Scientist: The target is a glutaredoxin domain-containing protein from a flowering plant: MDTLRPLVDEKPVVIFSKNSTDPVSHSMKHLFISYGANPIVYELNELSNRQEVENALGTMGHVPSVPAIFIGGNFIGGANDVISLQVRGELAQRLIDARAIWVWNGDR

The starting binder is a nanobody: QVQLQESGGGLVQPGGSLRLSCAASGSSISGYIVGWYRQPPGKQREWVATILESGAPFYADSVKGRFAISRDNAKNTVYLQMNDLKPEDTAVYYCNALGVDDLSWGQGTQVTVSS

Here is the predicted structure of the unmutated complex.
């Protein structure tokens, strides 16, 4: 996690992708944009510390694959995990809590 | 599990139009994010367009303004309307569907744009 911390804290939504042509990562980026978020995408094939990042992602408790997605500095999982949140109606609140999007709720 | 079959490809002159279909079976497409991808001869597969389950569309810069993706959940089908076709659009076009527990690909349909 120490290796990942600077990367996952840079923006409220962070996506690690295999490369620029990965279809699943494109779908995830567009999903977040549709909520008004501005995801940052790190392409593993272009990182100078690729092996360290891949090793850190691998220690996140499961067999992690790309895309690997963080919201508010917290590991959400892969594309399946993000889509599950969306289907349950929970994704918007995660993005609000991470300050990735803004909603006027009134201050009362 | 969803199964996908593309159709609507063919030979067309530059400036012409085609409509591709991505027909789903086995389950409803309504919960899926659907994308169109293409593989030009001798090149890597590249992203063309995406339609979210909400209906929100996204396009690669190279096709913006010429292509339109849409979904018809009642017909269990996603469409790619391709207008003002150019020789550079020549490729095998594939659709995919990404859901909670699966990712499915169609088998592809050939689009050839030549004078």
């Amino acid at each position: 996690m120490d290796t990942l911390r600077p990367l996952v804290d840079e923006k409220p939504v962070v996506i690690f992708s295999k490369n620029s042509t990965d279809p699943v990562s494109h779908s995830m980026k567009h999903l977040f944009i549709s909520y008004g978020a501005n995801p940052i995408v790190y392409e593993l094939n272009e990182l100078s510390n690729r092996q360290e990042v891949e090793n850190a992602l691998g220690t996140m408790g499961h067999v992690p694959s790309v895309p690997a997605i963080f919201i508010g500095g917290n590991f959400i999982g892969g594309a399946n995990d993000v889509i599950s949140l969306q289907v349950r109606g929970e994704l918007a609140q995660r993005l609000i809590d991470a300050r990735a999007i803004w909603v006027w709720n009134g201050d009362r | 599990q969803v199964q996908l079959q593309e159709s609507g490809g063919g030979l067309v002159q530059p400036g012409g139009s085609l409509r591709l279909s991505c027909a789903a079976s086995g389950s409803s497409i309504s919960g899926y994010i659907v994308g169109w991808y293409r593989q030009p001869p001798g090149k890597q597969r590249e992203w063309v367009a995406t339609i979210l389950e909400s209906g929100a569309p996204f396009y690669a810069d190279s096709v913006k303004g010429r292509f339109a993706i849409s979904r018809d959940n009642a017909k269990n089908t996603v469409y790619l309307q391709m207008n003002d076709l150019k020789p550079e659009d020549t490729a095998v076009y594939y659709c995919n569907a990404l859901g909670v527990d699966d990712l499915s690909w169609g088998q592809g349909t050939q689009v050839t744009v030549s004078s």

Where does it sit?

Colleague: On a helical surface, formed by a stretch of the target from P23 to S34 and another from A79 to Q86. The nanobody meets it with both CDR loops and framework residues, which I number sequentially along the chain. Every structure and outcome here is a computed prediction, with no lab measurement behind it.

Scientist: Start with E53 in the binder's CDR2, which hydrogen-bonds to target Q86. Briefly, what does E53->Y do to predicted binding?

Colleague: It improves it. The tyrosine packs against Q86 in place of the hydrogen bond, and binder I33 gains contact with target S27. A broad ring probably covers this surface better than a carboxylate, which is costly to take out of water. This variant becomes the parent sequence, on which further mutations build.

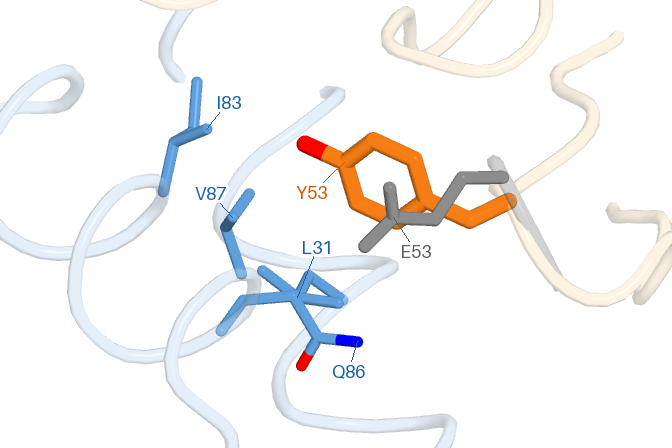
E53->Y near target L31, I83, Q86 and V87, with the old side chain gray, the new one orange and target residues blue. The close-ups each come from a single predicted structure, whose polar contacts are dashed; the discussion ignores those that don't recur across predictions.

Scientist: F58, also in CDR2, lies against target H30, I33 and S34. Would swapping the parent sequence for the F58->L variant improve our hit?

Colleague: No, it is predicted to be a large setback. There is no reliable bound structure to inspect. Leucine is hydrophobic too, but it may lack the reach and flat face needed to span those residues. F58 stays.

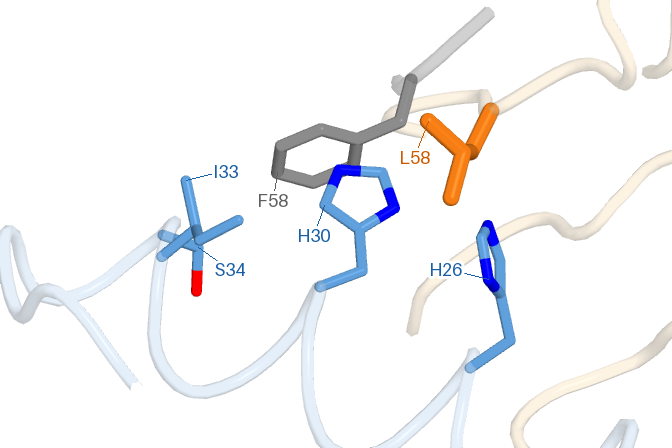
F58->L beside target H26, H30, I33 and S34.

Scientist: G99 in CDR3 only grazes target N80 and I83. Say whether G99->N raises predicted binding.

Colleague: It doesn't; it lowers it sharply, and the binder has no convincing placement. The loop may need glycine's backbone freedom, or there may be no room for a side chain. We keep the glycine.

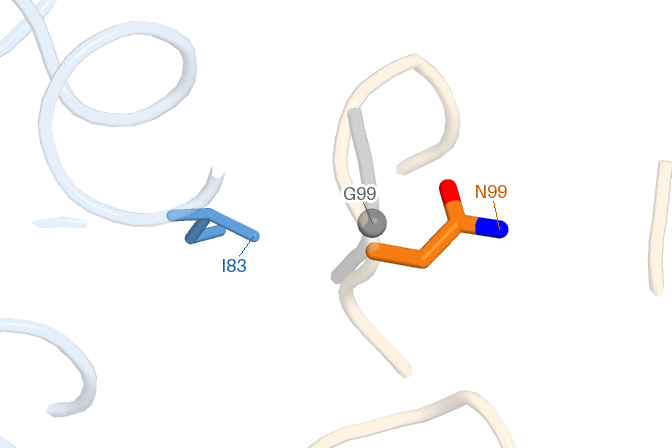
G99->N next to target I83.

Scientist: A56 in CDR2 has no consistent contact with the target. Would A56->R be a step backward?

Colleague: No, it is a predicted step forward. The arginine packs against target S34, so its length probably lets it reach a surface that alanine cannot. No salt bridge appears. R56 joins Y53 in the parent sequence.

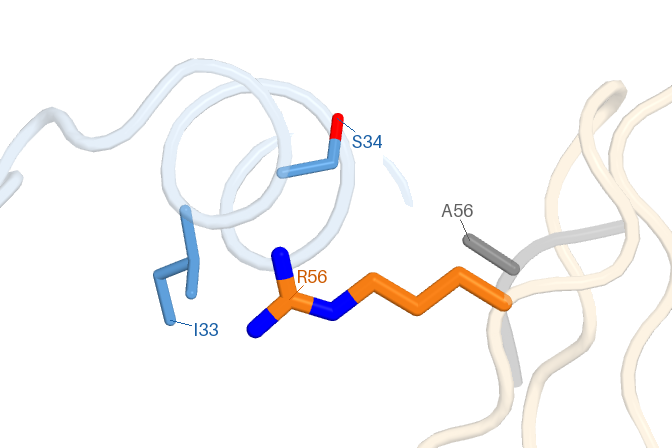
A56->R near target I33 and S34.

Scientist: V100 in CDR3 rests on target I83. What is the short answer on V100->P?

Colleague: It impairs predicted binding. Proline still packs on I83, so the contacts don't explain the loss. Its ring restricts the backbone and removes the amide hydrogen, which might suit this loop poorly. Valine stays.

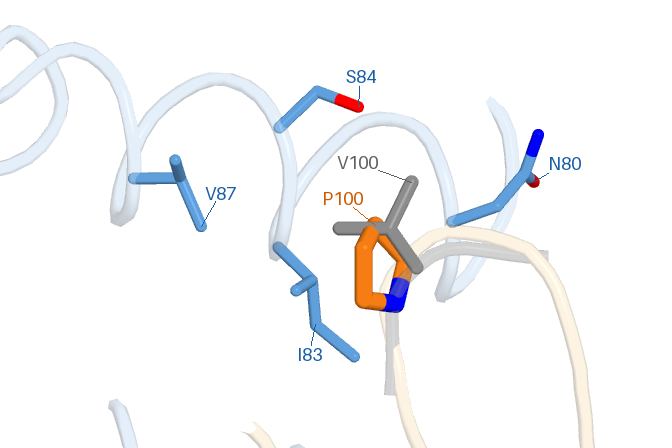
V100->P with target N80, I83, S84 and V87.

Scientist: The binder's I33, in CDR1, touches target S27 and L31. Would the I33->M variant be an improvement on the parent sequence?

Colleague: No, the prediction is a major setback. Methionine keeps both contacts and even reaches target I83. Perhaps the compact, branched isoleucine fits more snugly than a long, flexible chain, so we retain it.

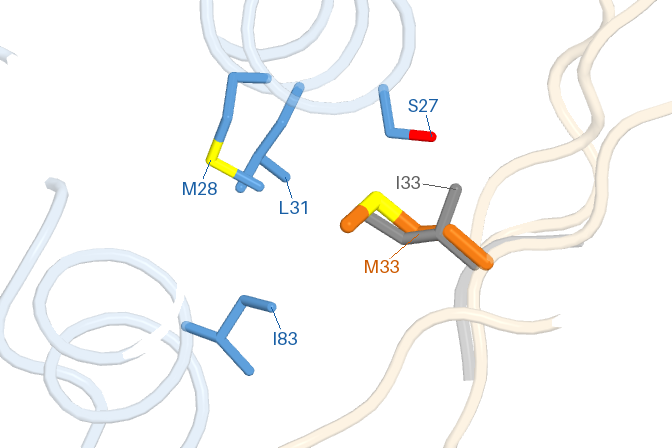
I33->M among target S27, M28, L31 and I83.

Scientist: Binder Y53 packs on target Q86, and L98 in CDR3 packs on target V24 and I83. Say whether Y53->W/L98->S strengthens the modelled binding.

Colleague: It doesn't; it weakens it greatly, leaving no trustworthy bound arrangement. Tryptophan could be too bulky, and serine gives up a hydrophobic side chain facing two hydrophobic partners. Either or both could be responsible, and neither is kept.

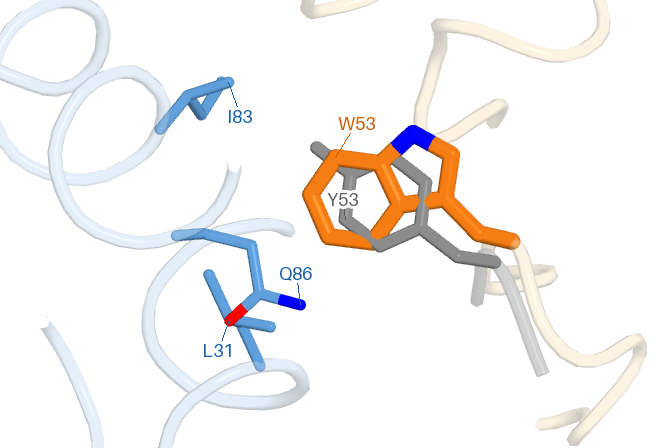
Y53->W, one of the paired mutations, near target L31, I83 and Q86.

Scientist: Binder R56 lies against target S34, while D101 in CDR3 hydrogen-bonds to target N80. Would R56->I/D101->E set us back?

Colleague: Yes, predicted binding worsens. Isoleucine only brushes S34, and glutamate finds no steady partner. One side chain may be too short and the other too long for the old contacts, but I can't apportion the loss. The parent sequence stands.

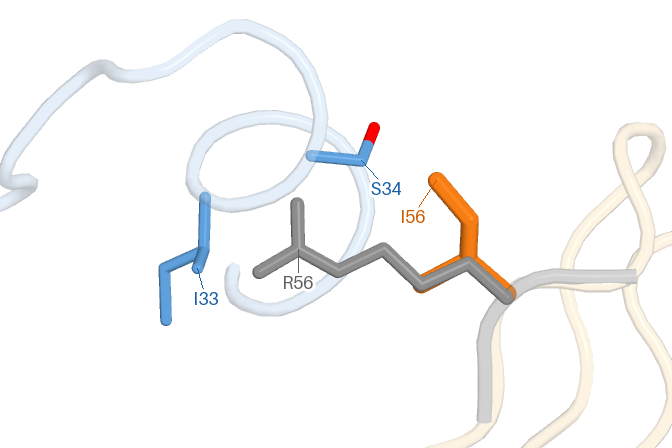
R56->I, one of the paired mutations, beside target I33 and S34.

Scientist: Return to binder V100, against target I83. Briefly, V100->T and binding?

Colleague: The prediction is that it impairs it. Threonine has nearly valine's shape and still touches I83, but replaces a methyl with a hydroxyl. Together with the proline result, that suggests the position prefers a nonpolar side chain on an ordinary backbone. V100 remains.

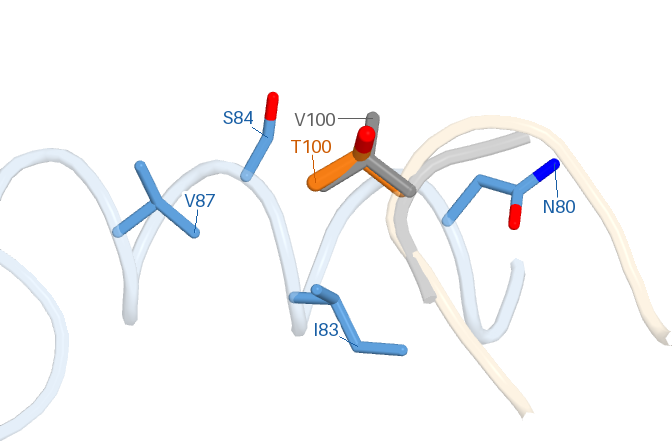
V100->T with target N80, I83, S84 and V87.

Scientist: Binder Y53 still packs on target Q86. Would trading the parent sequence for Y53->T give us a better hit?

Colleague: No, a severe setback is predicted. Threonine makes no lasting contact with the target, probably because it is too short to cover the surface that the ring does. We keep tyrosine.

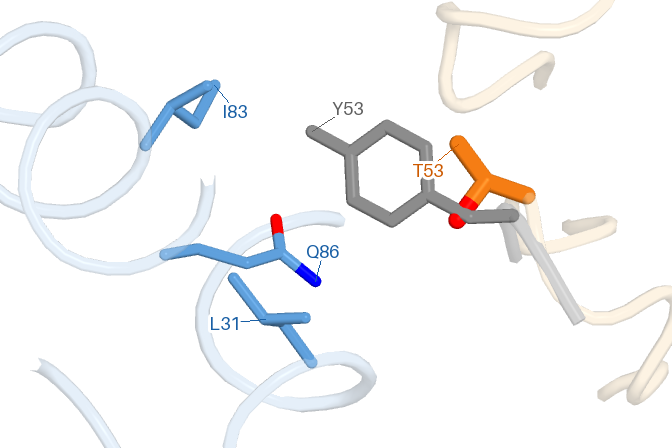
Y53->T near target L31, I83 and Q86.

Scientist: Its CDR2 neighbor S54 has no regular contact with the target. Tell me whether S54->Y raises predicted binding.

Colleague: It does. Yet the tyrosine has no regular contact either, so the interface offers no explanation. An effect on the loop's shape is possible, but that is a guess. Y54 enters the parent sequence.

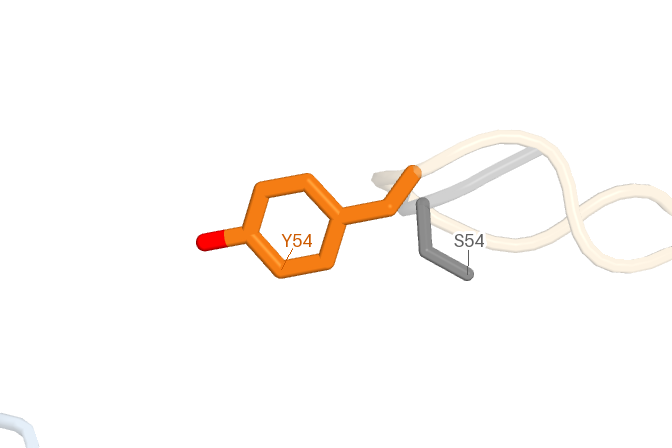
S54->Y, with no target residue close enough to be drawn.

Scientist: T50 in CDR2 both hydrogen-bonds to and packs on target H30. Would T50->Q be a step backward?

Colleague: Yes, modelled binding worsens greatly. Glutamine hydrogen-bonds to both H30 and target S27, but its packing shifts from H30 to S27, and binder L52 loses contact with target L31. The longer side chain may disturb the surrounding fit by more than an added hydrogen bond repays. T50 stays.

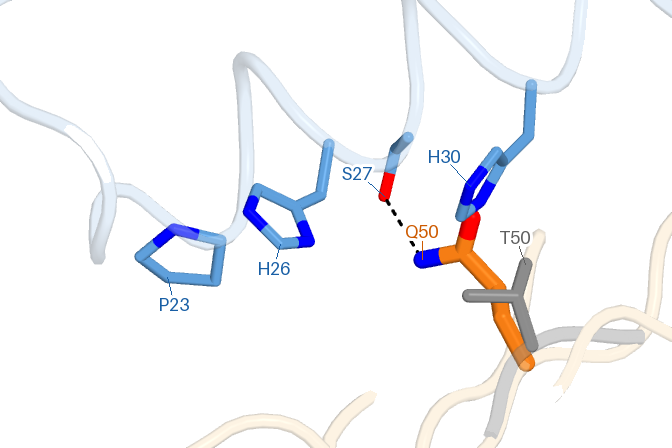
T50->Q among target P23, H26, S27 and H30.

Scientist: With Y54 now in place, binder V100 still rests on target I83. In brief, how does V100->P fare here?

Colleague: It impairs predicted binding again, this time severely. The I83 contact survives as before, so backbone restriction remains a plausible but unproven cause. We stay with valine.

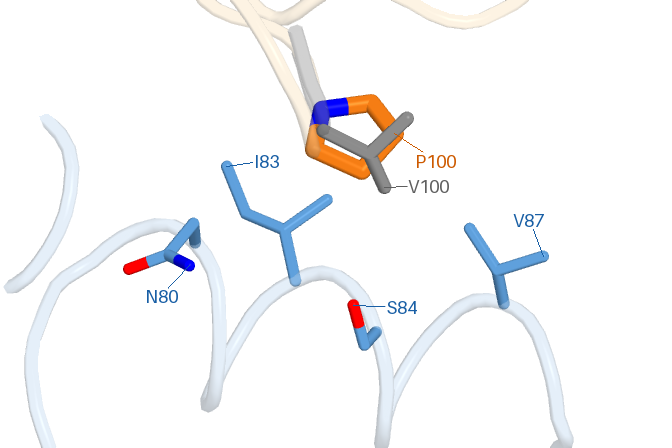
V100->P in the Y54 background, with target N80, I83, S84 and V87.

Scientist: Consider another ring at binder position 53, where tyrosine meets target Q86. Would the Y53->H variant improve on the parent sequence?

Colleague: No, it is a large predicted setback, with no dependable docking arrangement. Histidine is smaller and more polar, so being aromatic is apparently not enough. Tyrosine's particular size and surface seem to matter, and it stays.

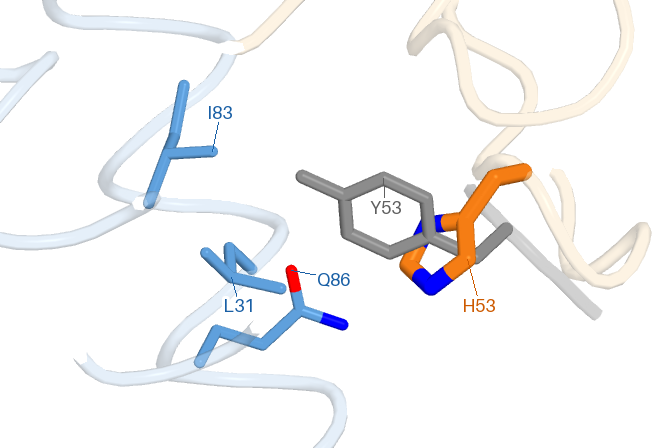
Y53->H near target L31, I83 and Q86.

Scientist: Binder L98 touches target V24 and I83. Say whether L98->F increases the expected binding.

Colleague: It doesn't; it lowers it greatly. Phenylalanine keeps both partners and adds target M28 and A79, while binder D101 gains hydrogen bonds to target N80. However, binder L52 loses target L31, as it does with T50->Q. The larger ring may shift the binder enough to loosen CDR2. Leucine is retained.

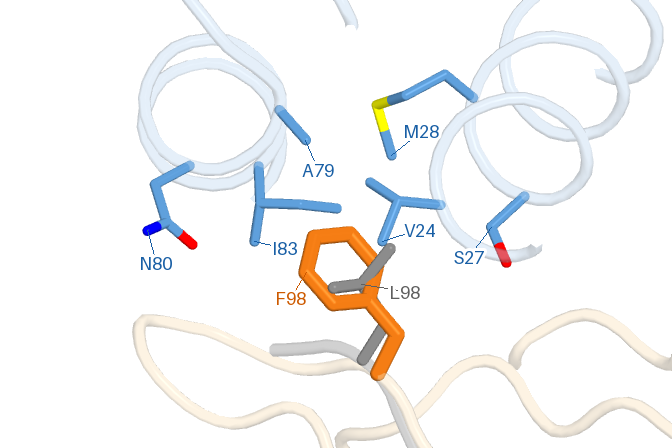
L98->F among target V24, S27, M28, A79, N80 and I83.

Scientist: In the present parent sequence, D101 has no steady target contact, and L103, also in CDR3, packs on target V24. Would D101->A/L103->F be a step backward?

Colleague: No, the prediction is a step forward. Phenylalanine covers target P23 as well as V24, alanine makes no steady contact, and binder V100 gains target S84. Wider hydrophobic coverage may help, as may shedding an unpaired charge, but neither mutation appears alone to settle the credit. Both are carried forward.

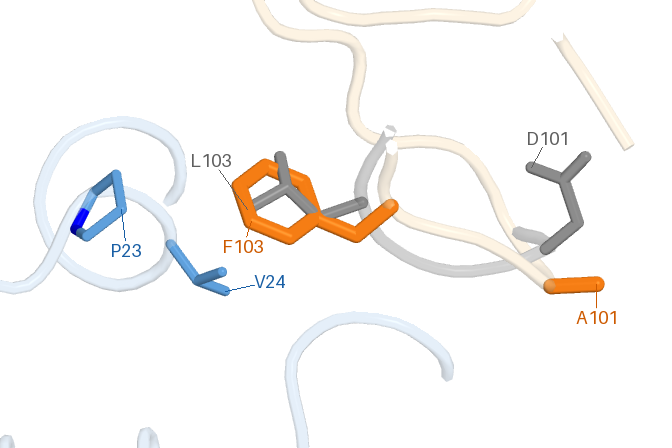
D101->A/L103->F, with target P23 and V24 drawn.

Scientist: Which design is best overall?

Colleague: That one, carrying E53->Y/S54->Y/A56->R/D101->A/L103->F. It has a confidently modelled interface and is predicted to bind far better than the starting nanobody.

Its sequence is: QVQLQESGGGLVQPGGSLRLSCAASGSSISGYIVGWYRQPPGKQREWVATILYYGRPFYADSVKGRFAISRDNAKNTVYLQMNDLKPEDTAVYYCNALGVADFSWGQGTQVTVSS

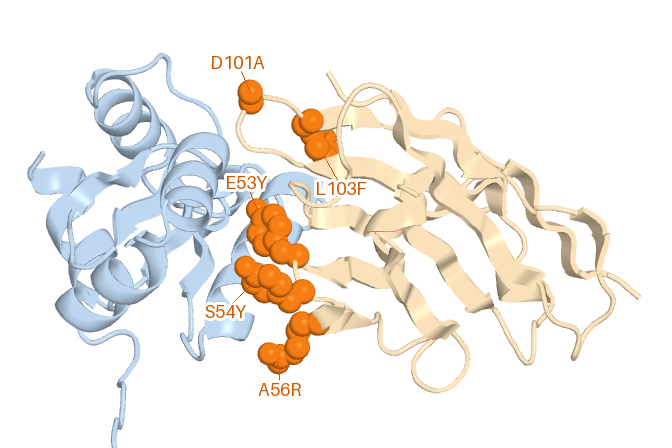
The whole final complex, with the target pale blue, the binder pale orange and side chains that differ from the start as orange spheres.

Scientist: So what does this target want from a binder?

Colleague: The predictions favor mostly hydrophobic and aromatic side chains of closely matched size. On the CDR3 side, that means binder L98 against target V24 and I83, a glycine at 99, and nonpolar V100 against target I83 and S84. Binder F103, favored together with A101, covers target P23 and V24. Framework Y37 and W105 also meet target P23, with Y37 hydrogen-bonding to its backbone.

Around target H30, the favored design has short, hydrogen-bonding T50 alongside W47, L52 and the ring of F58. Target L31 is covered by binder I33, L52 and Y53, and that tyrosine also reaches target Q86. Binder Y54 and R56 each improve the prediction, although neither is a clear contact in the final complex.

The predictions argue against replacing binder F58 or Y53 with something smaller, putting asparagine at 99, or putting proline or threonine at 100. They also disfavor longer or bulkier side chains at binder positions 33, 50 and 98, where methionine, glutamine and phenylalanine each reach new target residues yet are predicted to bind far worse.